# Substitutions in an antibody Fv modelled against an antibiotic biosynthesis monooxygenase

The target is an antibiotic biosynthesis monooxygenase from a Hydrogenedentes bacterium.

Target sequence: MISVIAKIPLQEGKADEFTEAFKEVAKGVATEEGNFLYSLNFSKKEPDLAVIMERYQDKEALGVHSESDHYKAFGPRIKDLVAGPPEVVIMKEIIVA

Starting Fv, with heavy (HC) and light (LC) chains each numbered sequentially: VH: QVQLQQPGTELVKPGASVKLSCKASGYNFTYYSFHWVKQRPGQGLEWIGHISLILDLINYNEKFKRMATLTVDKSSSTAYMQLSSLTSEDSAVYYCARDDPLLTYGMEYWGQGTSVTVSS VL: EIQMTQTTSSLSASLGDRVTISCRASQDISKSLNWYQQKPDGTVKLLIYYTSYLESGVPSRFSGSGSGTDYSLTISNLEQEDIATYFCQQDKGRPWTFGGGTKLEIK

The two are predicted to dock like this:
């Protein structure tokens, strides 16, 4: 199993628009057999930093996600909401409780 | 100021190999994917393959799989493509390009291309 | 593999004209279609991504449209700097493939 954290800095005041775009991509992600988590998160301290937490069966499942129609439609919808380059960390799950 | 720097020309003998470089500057090298594209004189563009550092994947167009090898050197922010067993059909301009794997998928920035000439 | 067809290989137009360049895919590509400009000196630039989104720094006289298998690039108010070859490209399915290009010349 692998985990992904994607940190996406947003332009000020764009969190609601981003959330609407995320709702659409999340519907598509729900159809992916190899995905086990796809959540959008904001903290109070950083209200303009979108954090997406993701879990996949393996690297192949992440590849399927990254080439899906719903994922390819998502990026263009959010490009003008983003304030800087996303930060993505891919990790091997060692222990899960 | 994203820049992809490629050498201008390479002269190669038939049957030999060449290793083409693409030095990246002005951005986080490990986030993006690097593509290689062939263009023969007066002809269209052919996708050779790409290397995704985020996904740790290399994908090739089957047409080029036997002759092209894609690698990266993270410490120098340089992508490489080795072409082997060259023939005159391999004389072309070879571009490197990068995409944003999360936002656009389009090849946003291109190098100026390396002109490879295969002749005896 | 998905084939991309630009039936017009060469197009002549006058300054100020509106031109449309067509691109057809051999199967539905779900708007996963980009447009590139190649200048005579070999310089290549992304113009349009995902059918209709304008890349940063590209003049607003460029626009894209389409769906399914049929796509187009429109250049309004043609300028001298628009002399180039225009390529469509799909990224729906590997291998990524390009159209044959449309060379735009000014009369």
């Amino acid at each position: 199993m692998i985990s992904v954290i994607a940190k996406i800095p947003l332009q000020e005041g764009k969190a609601d628009e981003f959330t609407e775009a995320f709702k659409e991509v999340a519907k598509g992600v729900a159809t992916e057999e190899g995905n086990f988590l796809y959540s959008l998160n904001f903290s109070k301290k950083e209200p303009d930093l979108a954090v997406i937490m993701e879990r996949y069966q393996d690297k192949e499942a992440l590849g399927v996600h990254s080439e899906s129609d719903h994922y390819k439609a998502f990026g263009p919808r959010i490009k003008d909401l983003v304030a800087g380059p996303p930060e993505v960390v891919i990790m091997k799950e060692i222990i899960v409780a | 100021q994203v820049q992809l720097q490629q050498p201008g020309t390479e002269l190669v003998k038939p049957g030999a190999s060449v290793k083409l470089s693409c030095k990246a500057s002005g951005y986080n090298f490990t986030y993006y994917s690097f593509h290689w594209v062939k263009q023969r004189p007066g002809q269209g563009l052919e996708w050779i393959g790409h290397i995704s550092l985020i996904l740790d994947l290399i994908n090739y167009n089957e047409k080029f799989k036997r002759m092209a090898t894609l690698t990266v050197d993270k410490s120098s922010s340089t992508a490489y493509m080795q072409l082997s067993s060259l023939t005159s059909e391999d004389s072309a301009v070879y571009y490197c390009a990068r995409d944003d794997p999360l936002l656009t998928y389009g090849m946003e920035y291109w190098g100026q291309g390396t002109s490879v000439t295969v002749s005896s | 593999e998905i084939q991309m067809t630009q039936t017009t290989s060469s197009l002549s137009a006058s300054l100020g004209d509106r031109v449309t360049i067509s691109c057809r895919a051999s199967q539905d590509i779900s708007k996963s279609l980009n447009w590139y400009q190649q200048k005579p000196d070999g310089t290549v630039k992304l113009l349009i991504y995902y059918t209709s989104y304008l890349e940063s720094g590209v003049p607003s006289r460029f626009s894209g449209s389409g769906s399914g298998t049929d796509y187009s690039l429109t250049i309004s108010n043609l300028e001298q700097e628009d002399i180039a070859t225009y390529f469509c490209q799909q990224d729906k399915g590997r291998p990524w493939t390009f159209g044959g290009g449309t060379k735009l010349e000014i009369k």

All structures and changes in binding described here come from computation, not experiment.

## Step 1: LC Tyr49Gln, LC Arg94Asn

In short, this pair likely makes binding much worse. In the parent sequence, framework residue LC Tyr49 rests against target Pro76 and Lys79, and LC Arg94 in CDR-L3 forms a salt bridge with target Glu67. The variant cannot be placed reliably. Neutral amides supply neither a ring nor a positive charge, so either loss may matter.

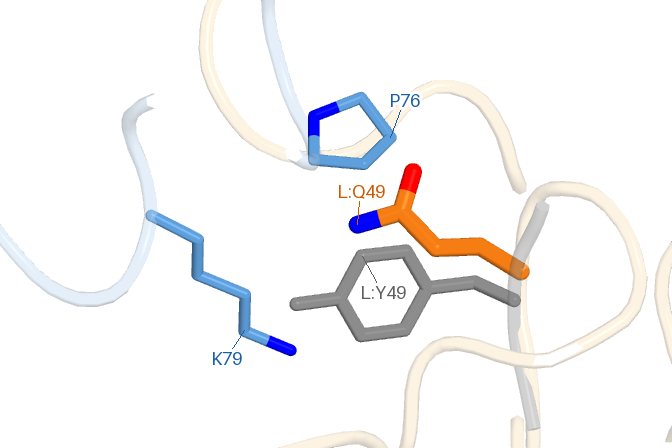
LC Tyr49Gln beside target Pro76 and Lys79, with the old side chain gray, the new one orange and target residues blue. Throughout, dashed lines are the polar contacts of just the one model drawn; the discussion ignores those that don't recur across predictions.

## Step 2: HC Leu102Lys, HC Leu103Phe

The computed verdict on this CDR-H3 variant is detrimental. HC Leu102 lies against target Tyr71 and Pro86, whereas lysine pairs with Glu54, makes a backbone hydrogen bond to Tyr71 and touches Val88. Phenylalanine at HC 103 extends leucine's contact with target Ile78 to Ile8, Phe74, Gly75 and Pro86. However, HC Thr104 loses target Lys79, and HC Tyr105 loses Tyr71 and Lys72. Placing a charge among nonpolar residues may cost more than the salt bridge returns.

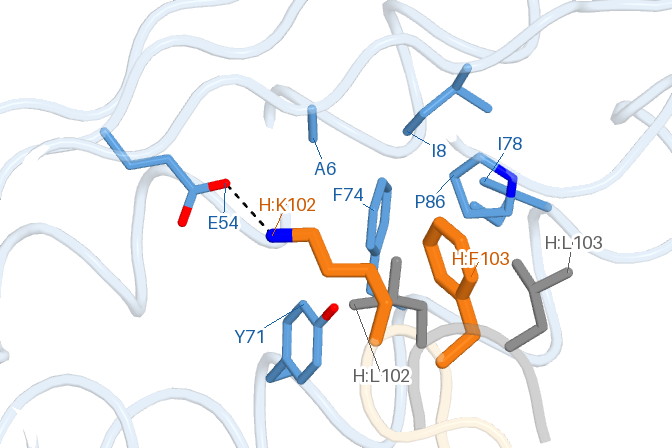
HC Leu103Phe and Leu102Lys with target Ala6, Ile8, Glu54, Tyr71, Phe74, Ile78 and Pro86.

## Step 3: HC Leu102Asp, LC Tyr49Phe, LC Tyr50Ser, LC Lys92Leu

Relative to the parent sequence, this variant is predicted to be a far weaker binder. Its pose is uncertain, leaving only the old contacts as a guide. Aspartate charges the greasy HC 102 position, while LC Phe49 keeps its ring. Serine removes the LC Tyr50 ring from target Lys72, Ala73 and Pro76, and leucine cannot reproduce the salt bridge between LC Lys92 and target Asp69.

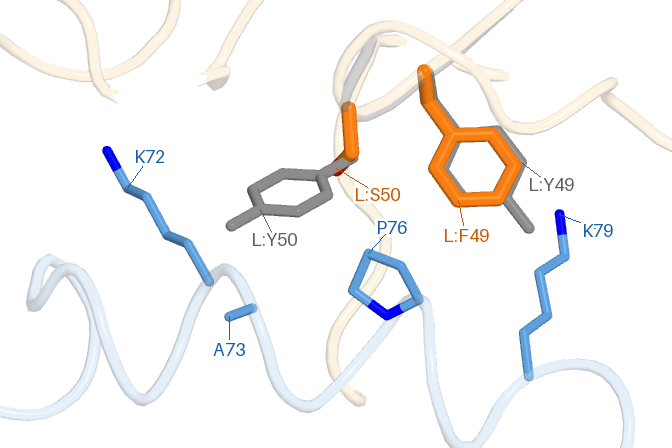
LC Tyr50Ser and Tyr49Phe, laid onto the parent's pose, with target Lys72, Ala73, Pro76 and Lys79.

## Step 4: HC Asp56Asn, HC Pro101Ser, HC Leu103Ile, LC Lys92Leu

With these substitutions, the Fv is a much weaker predicted hit than its parent. No dependable complex emerges. The charges behind the salt bridges from HC Asp56 to target Lys59 and from LC Lys92 to target Asp69 both disappear. Replacing HC Pro101, whose backbone bonds to target Tyr71, may loosen CDR-H3, and isoleucine reshapes the side chain facing target Ile78.

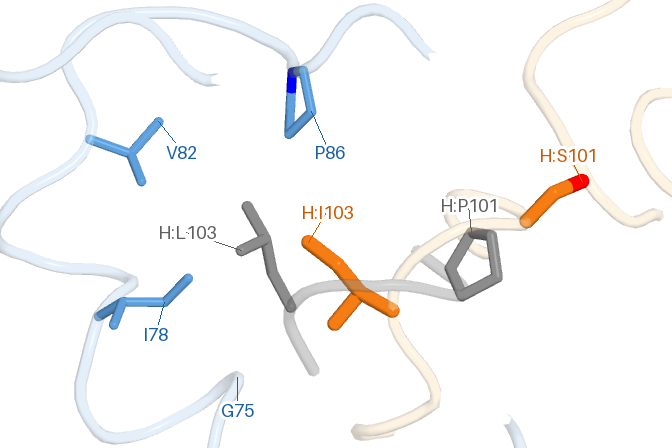
HC Leu103Ile and Pro101Ser, laid onto the parent's pose, with target Gly75, Ile78, Val82 and Pro86.

## Step 5: HC Leu103Ile, HC Tyr105Phe, LC Tyr50Glu, LC Asp91Tyr

The likely result is far poorer binding. The model settles on no clear orientation. HC Tyr105, which lies against target Tyr71 and Lys72, loses its hydroxyl, and HC 103 branches closer to the backbone. Glutamate replaces the broad nonpolar face of LC Tyr50, while a bulky ring may crowd LC 91, the site of a backbone hydrogen bond to target Lys72.

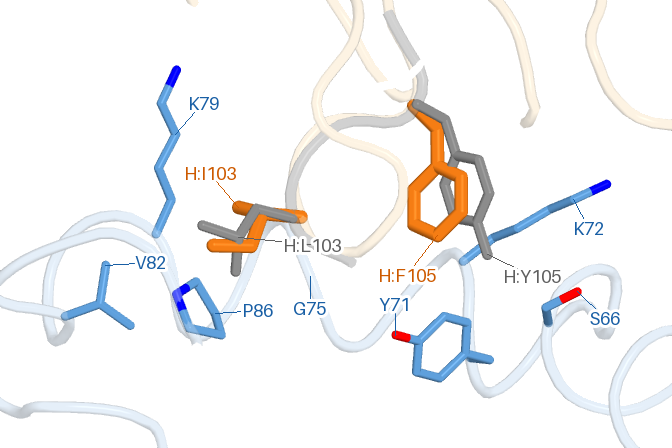
HC Leu103Ile and Tyr105Phe with target Ser66, Tyr71, Lys72, Gly75, Lys79, Val82 and Pro86.

## Step 6: HC Tyr32Ser, HC Leu102Phe, HC Leu103Val, LC Tyr53Lys

This combination is judged strongly detrimental in the modelling. Its binding mode is unresolved. HC Tyr32 has no persistent target contact but may support neighbouring loops. The CDR-H3 substitutions stay hydrophobic while altering shape. LC Lys53 trades a ring against target Pro76 for a positive charge, possibly unwelcome on a helix bearing Arg77 and Lys79.

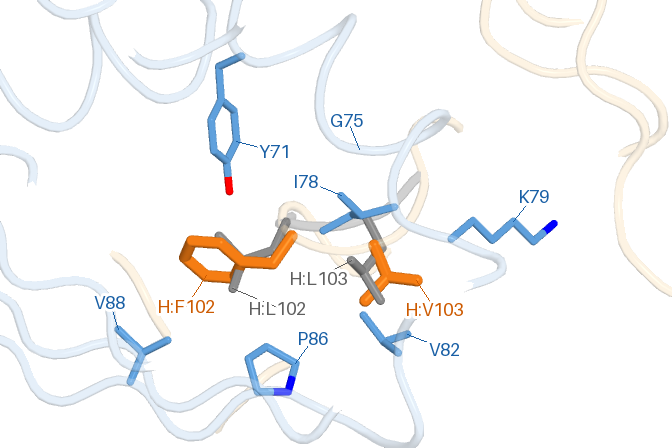
HC Leu102Phe and Leu103Val with target Tyr71, Gly75, Ile78, Lys79, Val82, Pro86 and Val88.

## Step 7: HC Leu103Val, LC Ser30Tyr

As a variant of the parent sequence, this Fv is expected to bind more weakly. HC Val103 keeps target Ile78 and adds Lys79 and Val82, while HC Leu102 gains target Ile8 and Ile78. In CDR-L1, LC Tyr30 leans on target Asp69, which serine only grazes. These gains do not explain the decline.

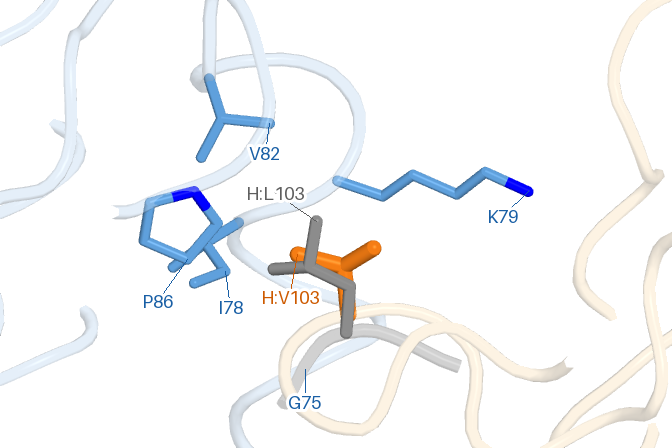
HC Leu103Val with target Gly75, Ile78, Lys79, Val82 and Pro86.

## Step 8: HC Tyr32Lys, HC Leu57Phe, LC Tyr53Phe, LC Trp96Phe

The Fv carrying this set is a far weaker computed hit. It has no trustworthy pose, and the old contacts explain little. HC Leu57 and LC Trp96 only skim target Lys59 and Lys72, respectively, and LC 53 retains a ring for target Pro76. Changing the aromatics at HC 32 and LC 96 may instead disturb loop support.

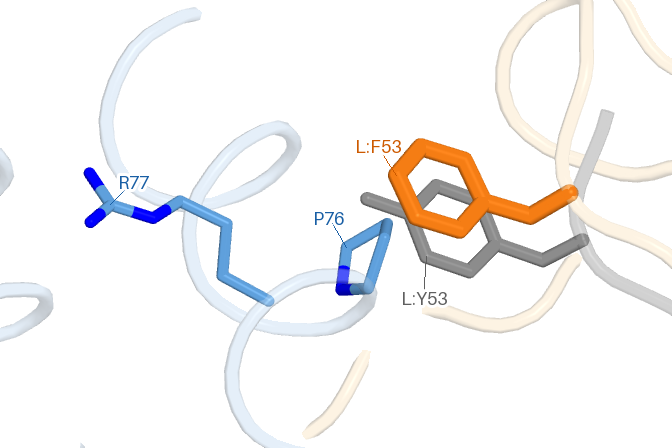
LC Tyr53Phe with target Pro76 and Arg77.

## Step 9: LC Tyr49Pro, LC Trp96Tyr

Put briefly, binding is likely much worse. The variant's placement is again unreliable. Proline removes the aromatic cover over target Pro76 and Lys79 and may distort the framework entering CDR-L2. The smaller ring at LC 96 could also change how the two chains fit together.

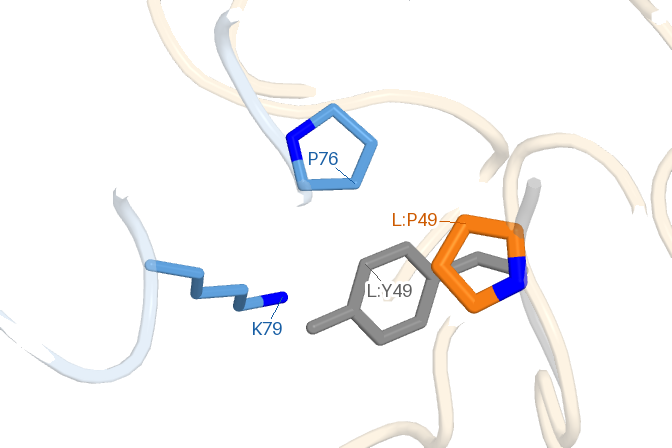
LC Tyr49Pro with target Pro76 and Lys79.

## Step 10: HC Leu57Ala, HC Leu103Phe

The predicted verdict on this pair is beneficial, and it becomes the parent sequence. HC Ala57 gives up a marginal contact with target Lys59. HC Phe103 reaches beyond target Ile78 to Tyr71, Phe74 and Gly75, plausibly filling this nonpolar patch better than leucine. HC Tyr31 gains target Pro85, and HC Leu102 makes a backbone hydrogen bond to target Tyr71. HC Thr104 shifts from target Lys79 to Lys72, while HC Tyr105 loses Tyr71 and Lys72.

Step 2 shares the phenylalanine and the HC Tyr105 losses, which suggests that HC Lys102 is the liability there, although HC 57 also differs.

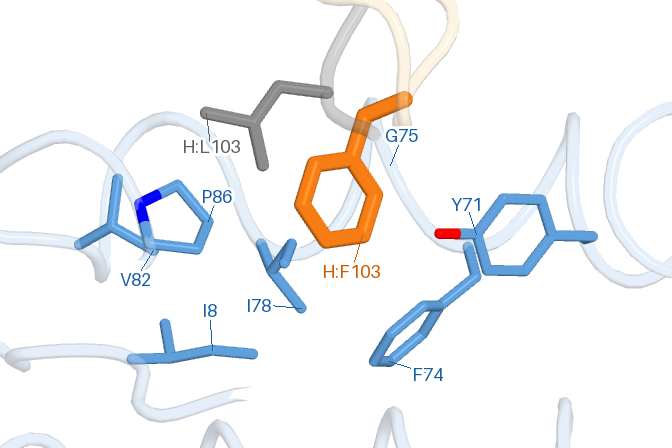
HC Leu103Phe with target Ile8, Tyr71, Phe74, Gly75, Ile78, Val82 and Pro86.

## Step 11: HC Phe103Leu, HC Thr104Ser, HC Glu108Asp, LC Glu55Gln

Against the new parent sequence, this variant is a weaker binder in the model. HC Leu103 meets target Gly75 and Pro86 but loses Tyr71, Phe74 and Ile78. HC Ser104 preserves contact with target Lys72. Both glutamates form salt bridges with target Lys79 in the parent, whereas the shorter HC Asp108 disengages and neutral LC Gln55 offers only a hydrogen bond. Reduced packing and lost charge pairing may both contribute.

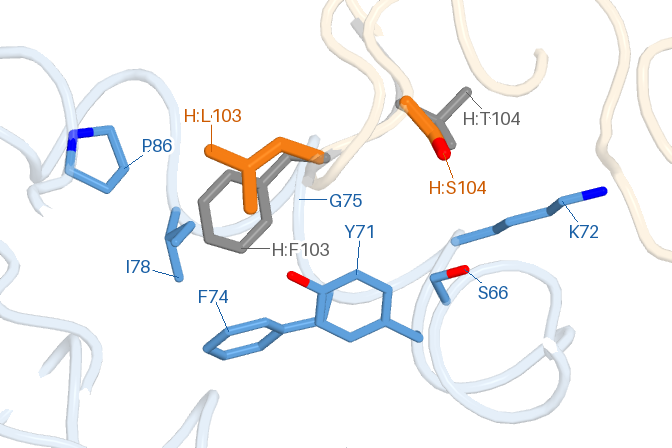
HC Phe103Leu and Thr104Ser with target Ser66, Tyr71, Lys72, Phe74, Gly75, Ile78 and Pro86.

## Step 12: HC Tyr31Gln, HC Ile54Leu, HC Asp100Tyr, LC Asp91Ser

So substituted, the Fv is a stronger predicted hit, and the set is carried forward. In CDR-H1, HC Gln31 exchanges packing against target Pro85 and Pro86 for a hydrogen bond to the Val88 backbone. In CDR-H2, HC Leu54 settles onto target strand residues Val88 and Ile90, which isoleucine only brushes in the parent. HC Tyr100 covers target Pro86, where aspartate has no lasting contact, and LC Ser91 keeps the backbone bond to target Lys72.

HC Leu55 regains target Leu62 and HC Asp56 its backbone bond to Lys59, while HC Thr104 leaves Lys72. A closer fit along the strand and preceding loop may underlie the improvement.

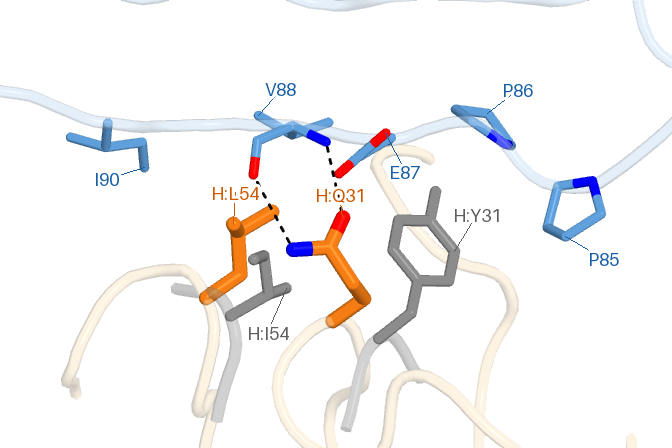
HC Tyr31Gln and Ile54Leu with target Pro85, Pro86, Glu87, Val88 and Ile90.

## Step 13: HC Leu54Ile, HC Glu108Ser, LC Ser30Asp, LC Lys92Arg

The prediction, in brief, is much worse binding. HC Ile54 keeps target Val88 but loses Ile90, and HC Ser108 gives up the salt bridge to target Lys79, although HC Tyr100 now touches that lysine. LC Arg92 preserves the bonds to target Asp69 and Lys72 and adds packing against Asp69. LC Asp30 brings a negative charge close to the same aspartate, so repulsion probably compounds the heavy-chain losses.

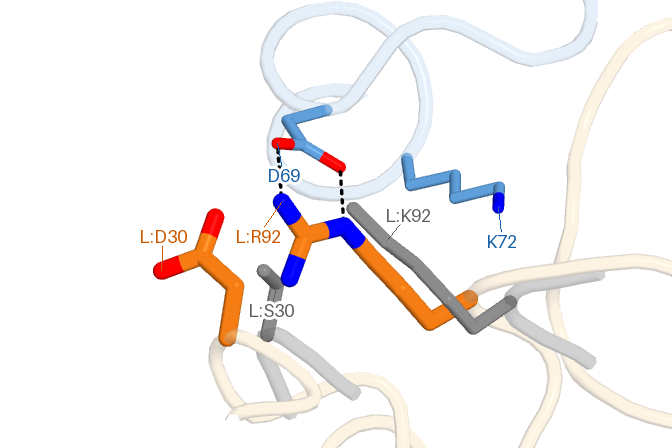
LC Lys92Arg and Ser30Asp with target Asp69 and Lys72.

## Step 14: HC Leu55Phe, HC Tyr100Val, LC Ser32Val, LC Tyr49Ser

Modelling rates this variant as detrimental. HC Phe55 keeps target Leu62 and adds Ser66 and Ile90 but loses the backbone bond to Lys59. LC Val32 firms up a faint contact with target Lys72. Meanwhile, HC Val100 releases target Pro86, and LC Ser49 releases Pro76 and Lys79. HC Leu102 loses target Val88, and HC Phe103 moves from Tyr71 and Phe74 to Val82 and Pro86. Removing the tyrosine rings plausibly outweighs the added packing.

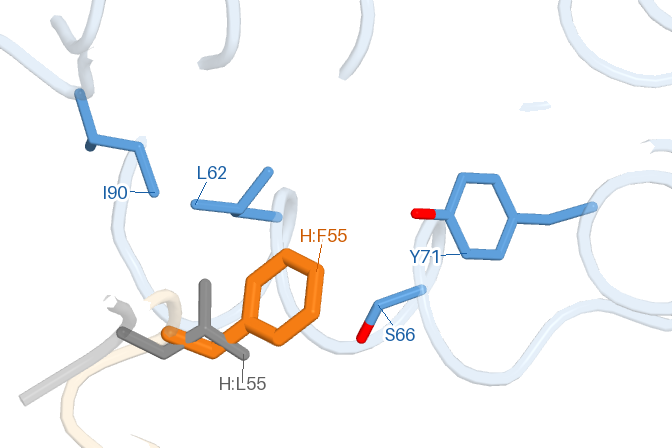
HC Leu55Phe with target Leu62, Ser66, Tyr71 and Ile90.

## Step 15: HC Ser52Asp, HC Pro101Ile, HC Gly106Ala, LC Pro95Ala

Compared with the parent sequence, this variant is expected to bind more strongly, and it is retained. None of the new side chains holds a stable target contact, and of the old ones only HC Pro101 grazes Pro85 and Pro86. The effect is probably indirect, since replacing proline and glycine changes the shapes a loop can adopt. HC Gln31 now bonds to the target Pro86 backbone, and HC Phe103 exchanges target Tyr71 and Phe74 for Lys79 and Val82. HC Asp56 loses its salt bridge to target Lys59.

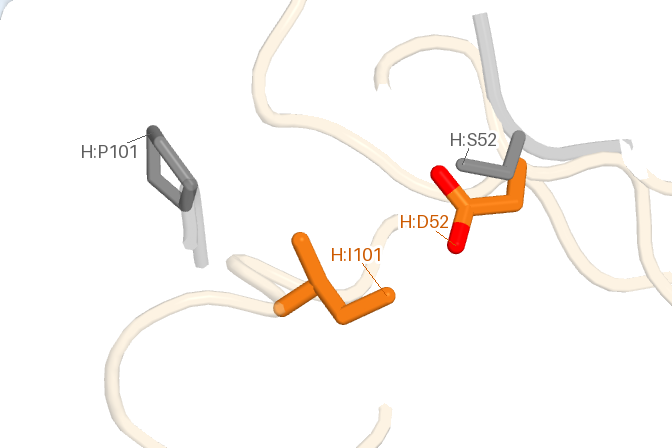
HC Pro101Ile and Ser52Asp, with the old binder laid onto the new pose and no target residue near enough to draw.

## The resulting design

The step 15 variant is the best overall, with a confidently modelled interface and far better predicted binding than the starting Fv. It combines the substitutions from steps 10, 12 and 15, none of which is tested alone.

Final sequence: VH: QVQLQQPGTELVKPGASVKLSCKASGYNFTQYSFHWVKQRPGQGLEWIGHIDLLLDAINYNEKFKRMATLTVDKSSSTAYMQLSSLTSEDSAVYYCARDYILFTYAMEYWGQGTSVTVSS VL: EIQMTQTTSSLSASLGDRVTISCRASQDISKSLNWYQQKPDGTVKLLIYYTSYLESGVPSRFSGSGSGTDYSLTISNLEQEDIATYFCQQSKGRAWTFGGGTKLEIK

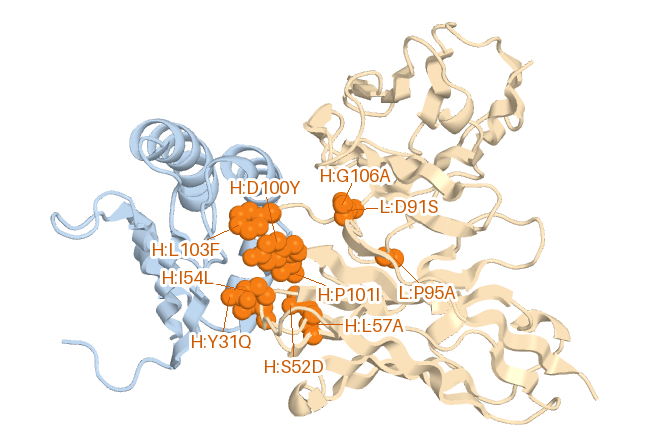
The final complex, with the target pale blue, the binder pale orange and side chains that differ from the start as orange spheres.

## What the predictions favor against this target

The predictions favor hydrophobic side chains across the target's helix, loop and strand surface. HC Phe103 spans Gly75, Ile78, Lys79, Val82 and Pro86, HC Leu102 meets Pro86 and Val88, HC Leu54 covers Val88 and Ile90, and HC Leu55 rests on Leu62. Tyrosines suit the exposed helical face, with LC 49, 50 and 53 around target Pro76 and HC 105 against Tyr71 and Lys72.

Complementary charges border this packing. Glutamates at HC 108 and LC 55 pair with target Lys79, LC Lys92 with Asp69, and LC Arg94 with Glu67. Neutral polar residues supply hydrogen bonds, from HC Gln31 to the target Pro86 backbone and from LC Ser30 to Asp69.

Variants fare worse in the predictions when they charge HC 102, shrink HC 103, remove the CDR-L2 region's rings, shorten or neutralize the partners of target Lys79, or place an acid beside target Asp69. These cautions are inferred from combined substitutions, and added contacts alone do not ensure better predicted binding.